# An antibody Fv against a bacterial CoA-binding domain protein

The binder covered a surface made mostly of loops and a short helical stretch on its target, a bacterial CoA-binding domain-containing protein. Prolines, leucines and a tryptophan lay there among charged side chains. All structures and binding effects were computed, not measured, and may be mistaken.

Target: MVALLDRPDTVVAVVGATDHPAKYGGIIYRDLRAKGVTVRAVNPYRDTVAGDPCWRSLADLPEPPTIVNIVVPPTRTLAVLEECSRLGLKAVWIQPGAADDAVHRYLDESDLTALVDACIMVPHLTRTPGNG

Starting Fv: VH: EVQLVESGAEVKKPGSSVKVSCKASGGSFSRYVISWVRQAPGQGLEWMGRILPILDTTRYAQKFQGRVTITADESTSTAYMELSSLRSEDTAVYYCARGLRPRRITYLGYWGQGTTVTVSS VL: QSALTQPASVSGSLGQSVTISCTGTSSDVGDLFYVSWYQQHPGKAPNLMIYDSNRASGVSNRFSGSKSGNTASLTISGLQAEDEADYYCSSALPFALAVFGGGTKLTVL

The predicted pose of the binder on its target:
Amino acid sequence: MVALLDRPDTVVAVVGATDHPAKYGGIIYRDLRAKGVTVRAVNPYRDTVAGDPCWRSLADLPEPPTIVNIVVPPTRTLAVLEECSRLGLKAVWIQPGAADDAVHRYLDESDLTALVDACIMVPHLTRTPGNG
Amino acid sequence: EVQLVESGAEVKKPGSSVKVSCKASGGSFSRYVISWVRQAPGQGLEWMGRILPILDTTRYAQKFQGRVTITADESTSTAYMELSSLRSEDTAVYYCARGLRPRRITYLGYWGQGTTVTVSS
Amino acid sequence: QSALTQPASVSGSLGQSVTISCTGTSSDVGDLFYVSWYQQHPGKAPNLMIYDSNRASGVSNRFSGSKSGNTASLTISGLQAEDEADYYCSSALPFALAVFGGGTKLTVL
Repeated sequence: MVALLDRPDTVVAVVGATDHPAKYGGIIYRDLRAKGVTVRAVNPYRDTVAGDPCWRSLADLPEPPTIVNIVVPPTRTLAVLEECSRLGLKAVWIQPGAADDAVHRYLDESDLTALVDACIMVPHLTRTPGNG
Repeated sequence: EVQLVESGAEVKKPGSSVKVSCKASGGSFSRYVISWVRQAPGQGLEWMGRILPILDTTRYAQKFQGRVTITADESTSTAYMELSSLRSEDTAVYYCARGLRPRRITYLGYWGQGTTVTVSS
Repeated sequence: QSALTQPASVSGSLGQSVTISCTGTSSDVGDLFYVSWYQQHPGKAPNLMIYDSNRASGVSNRFSGSKSGNTASLTISGLQAEDEADYYCSSALPFALAVFGGGTKLTVL
């Protein structure tokens, strides 16, 4: 998963992206963007995030994301995982606090490749900033 | 008013390639999806693929994957569709179409007049 | 073969109403989204008529569209001679792909 994040062709969908300065969905979006990661904002309640387009759903994205970063409350995470399975999206990165017991049961029964309770901002990337 | 002007009709031999151009005017170019749609004689509309120029992202219908290449030149507001390894069944009218709304998957609001490509030996 | 099924032809008399259906025919299509309808007269490029439930600019209020699940409908009321054309539905597919229905020839009697 971490090696995938460092690839130049990686597209990260941040589900729960926002402009709210105190919310991790905004902090993560801006952090990945500043690191040169190609990011897409997914939030049904917004038209833009950080001046970029925001898409209503994963299906609405202009290309399949390589990694789905989930930054929503646990009560919504399960629906996002079900959407990933339906769309054939295999790699999911679930932020700390976004998983509950139902989420863990779903992951155990699925073919998803998951990192759970890990922050996508922590890995050190070898690419130079501004790539993408 | 948004207008799409396509390149002129072409006659091609089997095994060759064709590149059709689509020049957009009367509005923003780079923020809108350009799709390519073809129609064989007496047949229905067939979606081939599209490009979003500002993100430089392309998607192709599975049938054309490996034979079609869609590109865009933002400086001239022109999109291109290249279809390789032509066969007689590729004889069709080739339309470019621009999305109705910026950046989103779109309803095709504006259409070129079409480019007739004839593939014959 | 299209993943969206339309009737091959429909007909109606002047002043009457017709409805053209568009149905996803495989589980791969799922529920239709970003549905659009196009009118094509012979020798002409298609024209956008309806996007979801909205009329495109300059389109008569005799045209309306609706959708339920995997089926979309185009209704044309008060049929006129110029409505005689081919009609295509289209749906988006995930990740900015799209598909057209096979088309419906409308004959005005």

Numbering is sequential along each chain. Binder residues carry VH or VL, and all others are the target's.

## The loops around Pro62

The first candidate put glutamate in place of VH Arg50, which hydrogen-bonded from CDR-H2 to the Pro62 backbone. The predicted consequence was far worse binding. No reliable pose emerged, plausibly because glutamate cannot donate a hydrogen bond to a backbone carbonyl.

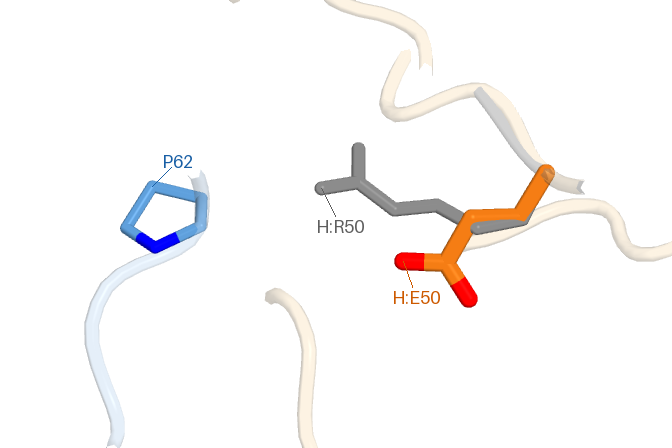
Glutamate (orange) in place of VH Arg50 (gray), overlaid on the earlier pose, with target Pro62 in blue. Each close-up shows one of several predicted models, with close polar atoms joined by dashes; the text goes by what most predictions agree on, which may be fewer bonds.

Next came proline in place of VH Arg103, which lay against Pro53, and phenylalanine in place of VL Ala96, which lay against Pro62. Together they improved predicted affinity, giving a new best design so far. The proline only grazed Pro53, while the phenylalanine covered Asp60, Leu61 and Pro62. VL Phe95 gained contact with Leu61, and VH Arg104 traded its Asp60 salt bridge for one with Asp47. Broader packing may have helped, but neither swap was tested alone.

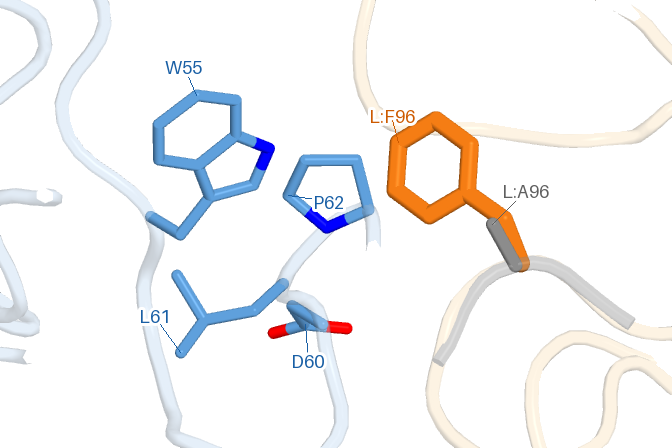
Phenylalanine in place of VL Ala96, with Trp55, Asp60, Leu61 and Pro62.

The third candidate had tyrosine in place of VH Thr57, leucine in place of VL Phe95 and methionine in place of VL Phe96. The threonine had brushed Arg40, Pro62 and Glu63, and VL Phe96 had covered Asp60 through Pro62. VL Phe95 had shared a backbone hydrogen bond with Ala59 and nestled among Leu61, Glu63, Pro64, Pro65, Leu87 and Leu89. This variant was predicted to bind far worse. Its placement was uncertain, perhaps because CDR-L3 had lost both phenylalanine rings.

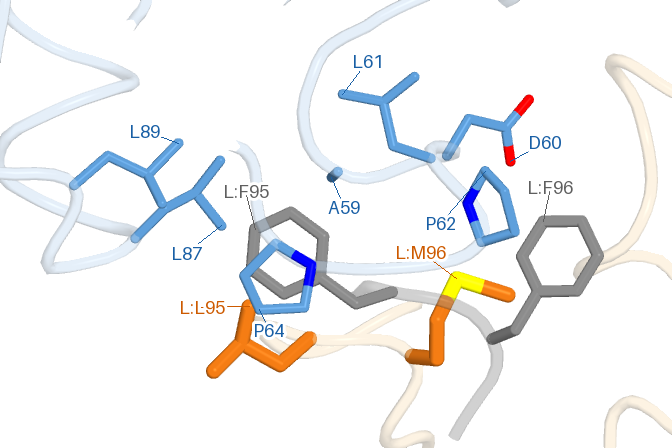
Leucine in place of VL Phe95 and methionine in place of VL Phe96, with Ala59, Pro62, Pro64 and Leu87.

Another put tyrosine in place of VH Arg50, lysine in place of VH Thr57 and tyrosine in place of VH Arg104. These had supplied, respectively, the Pro62 hydrogen bond, glancing contacts nearby and the Asp47 salt bridge. The computed effect was much weaker binding. No dependable pose was found, and losing the arginines' polar contacts was a likely cause.

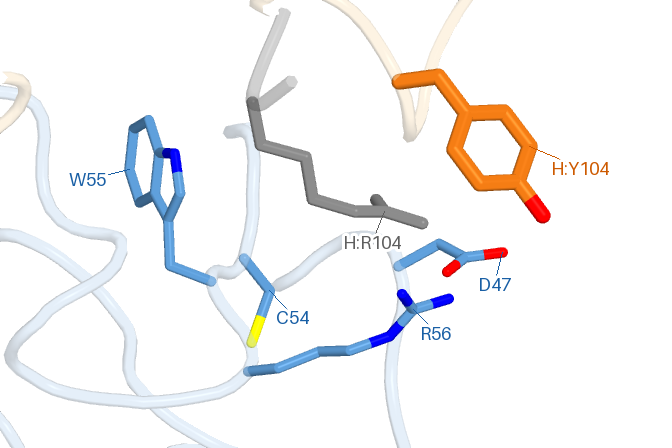
Tyrosine in place of VH Arg104, overlaid on the earlier pose beside Asp47, Trp55 and Arg56.

## Asp60, Trp55 and the leucine patch

Arginine in place of VL Tyr34, a hydrogen-bond partner of Asp60, came with isoleucine in place of VL Phe95, the ring against Leu87 and Leu89. The pair sharply compromised predicted affinity. The complex had no clear geometry. Isoleucine may have filled the patch poorly, though the arginine could also have been responsible.

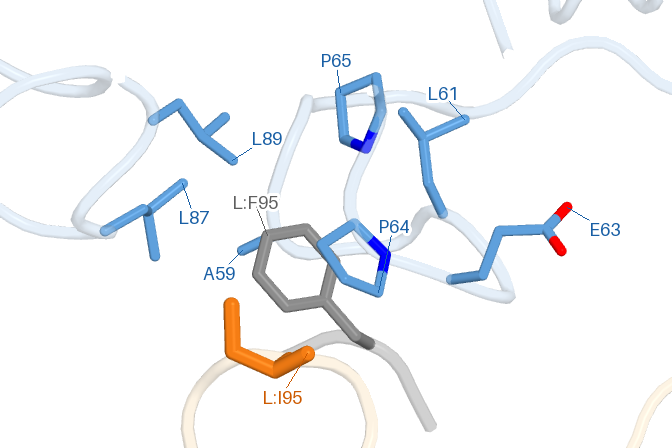
Isoleucine in place of VL Phe95, overlaid on the earlier pose beside Pro64, Pro65, Leu87 and Leu89.

Phenylalanine then went in place of VH Ile105, a CDR-H3 residue without lasting target contact. This variant was expected to bind about as well as the best design so far, and was not kept. Both the new ring and VL Phe96 reached Trp55, but that extra contact brought no evident benefit.

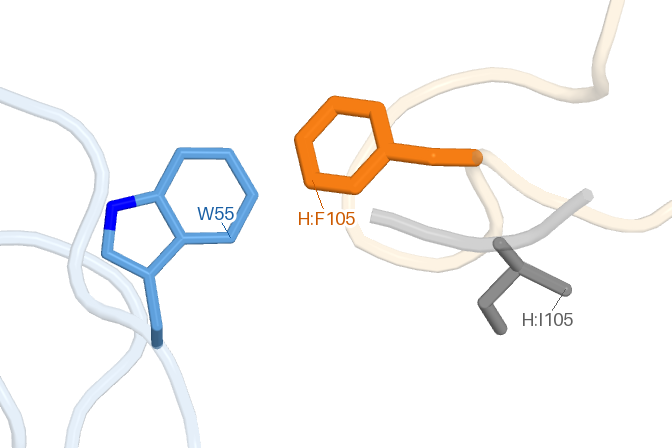
Phenylalanine in place of VH Ile105, with Trp55.

The next swap was glutamate in place of VL Phe95, amid the target's prolines and leucines. Modelled binding worsened greatly as a result. There was no trustworthy pose, probably because a charge suited this largely nonpolar patch much less than a ring did.

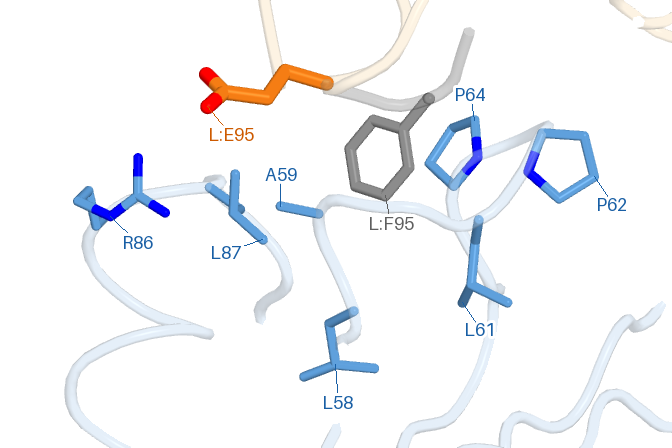
Glutamate in place of VL Phe95, with Ala59, Leu61, Pro64 and Leu87.

## The heavy-chain loops and CDR-L1

Isoleucine went in place of VH Arg59, which only skimmed Pro62 and Pro64. It gave a far lower predicted affinity. The binder could not be placed with confidence, and the arginine's sparse contacts did not explain why.

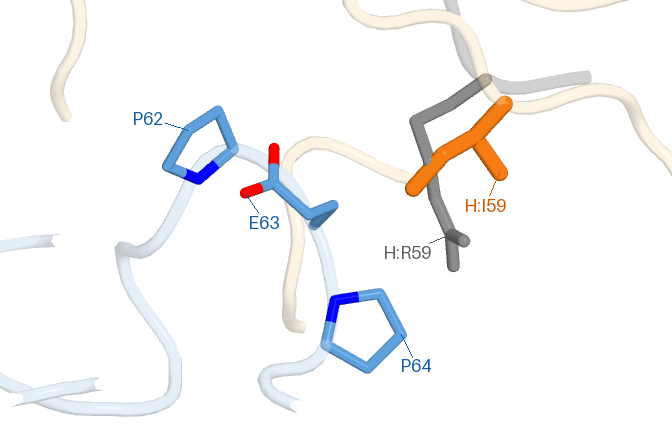
Isoleucine in place of VH Arg59, with Pro62, Glu63 and Pro64.

The ninth candidate combined leucine in place of VH Pro103, asparagine in place of VH Arg104 and aspartate in place of VL Tyr34. The old residues had respectively grazed Pro53, paired with Asp47 and hydrogen-bonded to Asp60. This variant bound far worse in the prediction. No convincing pose remained. Removing a positive charge and adding a negative one near target aspartates was probably unfavorable.

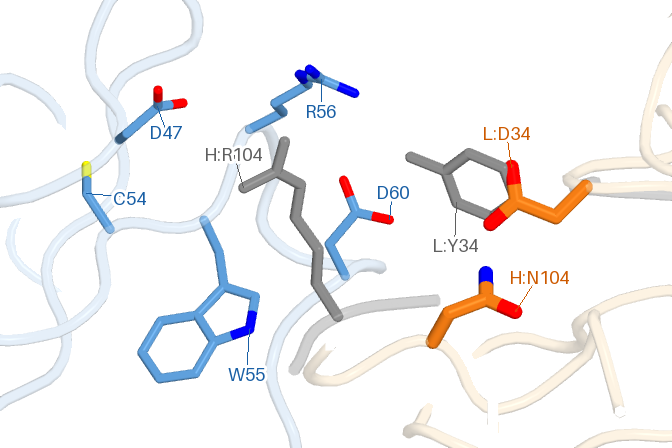
Asparagine in place of VH Arg104 and aspartate in place of VL Tyr34, overlaid on the earlier pose beside Asp47, Arg56 and Asp60.

Then came tryptophan in place of VH Arg59 near Pro62 and Pro64, histidine in place of VL Tyr34 at Asp60, and tyrosine in place of VL Phe95 on the leucine patch. The consequence was a large predicted loss of binding. The pose was unresolved, and any of the swaps could have contributed.

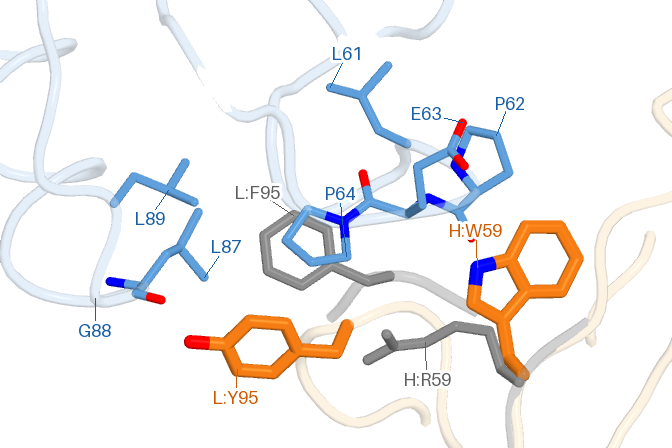
Tyrosine in place of VL Phe95 and tryptophan in place of VH Arg59, overlaid on the earlier pose beside Pro62, Pro64, Leu87 and Leu89.

## CDR-L3 beside Leu61

Glycine went in place of VL Phe96, which rested on Asp60, Leu61 and Pro62. It improved computed affinity and was carried into the best design so far. The glycine formed a backbone-to-backbone hydrogen bond with Leu61, VL Phe95 lost its Leu61 contact, and VH Leu55 reached Arg40. Removing the side chain probably let the main chains approach each other.

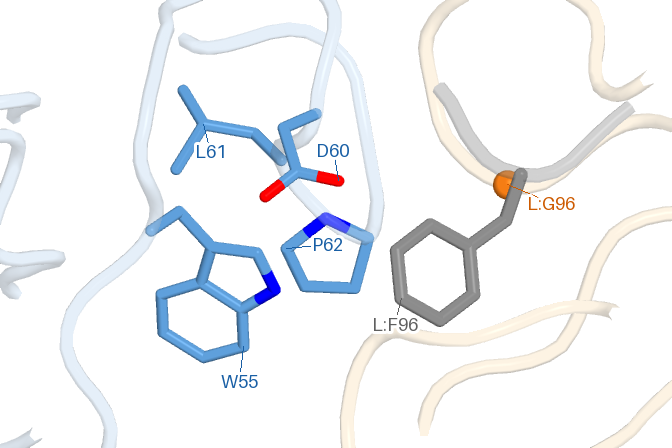
Glycine in place of VL Phe96, with Trp55, Asp60, Leu61 and Pro62.

The next candidate put tyrosine in place of VH Arg104, now near the like-charged Arg56, tyrosine in place of VL Phe95 on the leucine patch, and valine in place of VL Gly96, the partner of Leu61. It was predicted to bind far worse. The pose shifted, with VH Tyr104 against Arg56 and VH Leu52 against Pro62. VL Tyr95 kept the Ala59 bond but lost Pro65, Leu87 and Leu89, and the valine lacked the Leu61 bond. A hydroxyl and a branched neighbor may have unseated the loop.

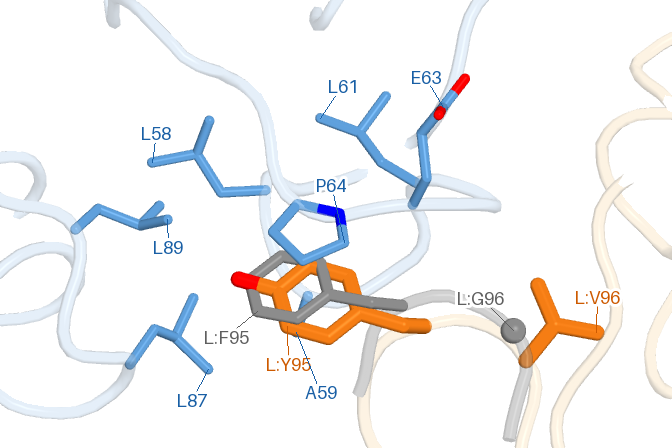
Tyrosine in place of VL Phe95 and valine in place of VL Gly96, with Ala59, Leu61, Pro64 and Leu87.

## The stretch from Pro53 to Pro62

Phenylalanine went in place of VH Pro103, which by then leaned on Trp55. Predicted binding held about level, and the swap was set aside. The ring touched Pro53 as well as Trp55, but VH Leu55 lost Arg40, perhaps offsetting the gain.

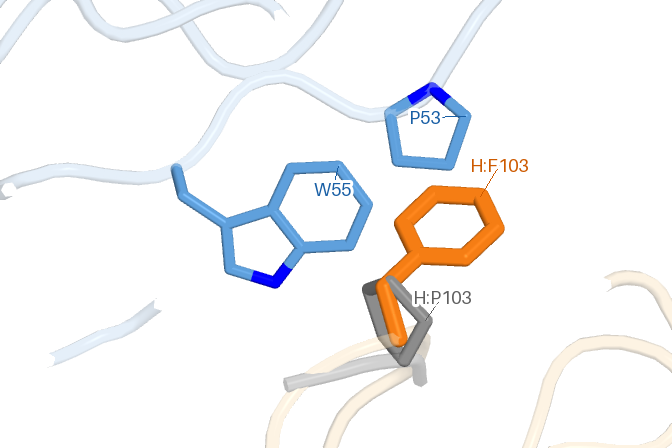
Phenylalanine in place of VH Pro103, with Pro53 and Trp55.

Phenylalanine in place of VH Pro103, at Trp55, was then combined with phenylalanine in place of VH Ile105, which had no stable contact, and arginine in place of VL Phe33, which lay on Ala59 and Asp60. Together they improved predicted affinity and were kept. VH Phe103 met Pro53 and made a backbone hydrogen bond to Trp55, while VH Phe105 settled on Pro62. VL Arg33 kept the Ala59 contact and formed a salt bridge with Asp60. VL Gly96 lost its Leu61 bond, and VH Leu55 its Arg40 contact. Each phenylalanine had been about neutral alone, which suggested that the salt bridge or the combination mattered.

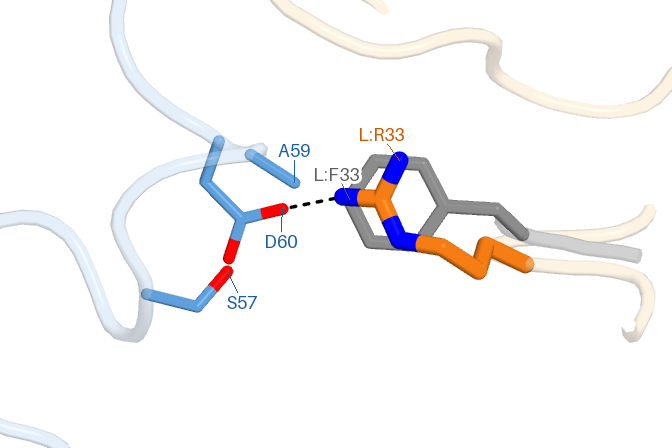
Arginine in place of VL Phe33, with Ser57, Ala59 and Asp60.

## The whole interface

That candidate was the best overall, with a confidently modelled interface and far better predicted binding than the start. It carried the new residues VH Phe103, VH Phe105, VL Arg33 and VL Gly96.

Final Fv: VH: EVQLVESGAEVKKPGSSVKVSCKASGGSFSRYVISWVRQAPGQGLEWMGRILPILDTTRYAQKFQGRVTITADESTSTAYMELSSLRSEDTAVYYCARGLRPFRFTYLGYWGQGTTVTVSS VL: QSALTQPASVSGSLGQSVTISCTGTSSDVGDLRYVSWYQQHPGKAPNLMIYDSNRASGVSNRFSGSKSGNTASLTISGLQAEDEADYYCSSALPFGLAVFGGGTKLTVL

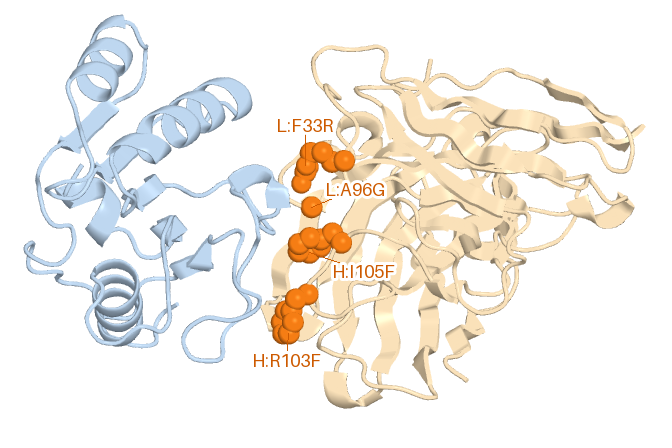
The final complex, with the target pale blue, the binder pale orange and side chains that differ from the start as orange spheres.

The predictions favored phenylalanine at VL 95 against Pro64, Pro65, Leu87 and Leu89, with VL Pro94 beside it on Ala59 and Leu87. They favored hydrogen-bond donors and positive charge at the polar sites: VH Arg50 at the Pro62 backbone, and VL Arg33 and VL Tyr34 at Asp60. Glycine was preferred to phenylalanine at VL 96. Nonpolar side chains at VH 55, 103 and 105 covered Trp55, Pro53 and Pro62, although adding either ring alone changed little.

The clearest swaps to avoid were glutamate at VH 50 or VL 95 and isoleucine at VH 59. Every candidate that replaced VL Phe95 or VL Tyr34 was predicted to bind far worse, though the tyrosine was never changed on its own.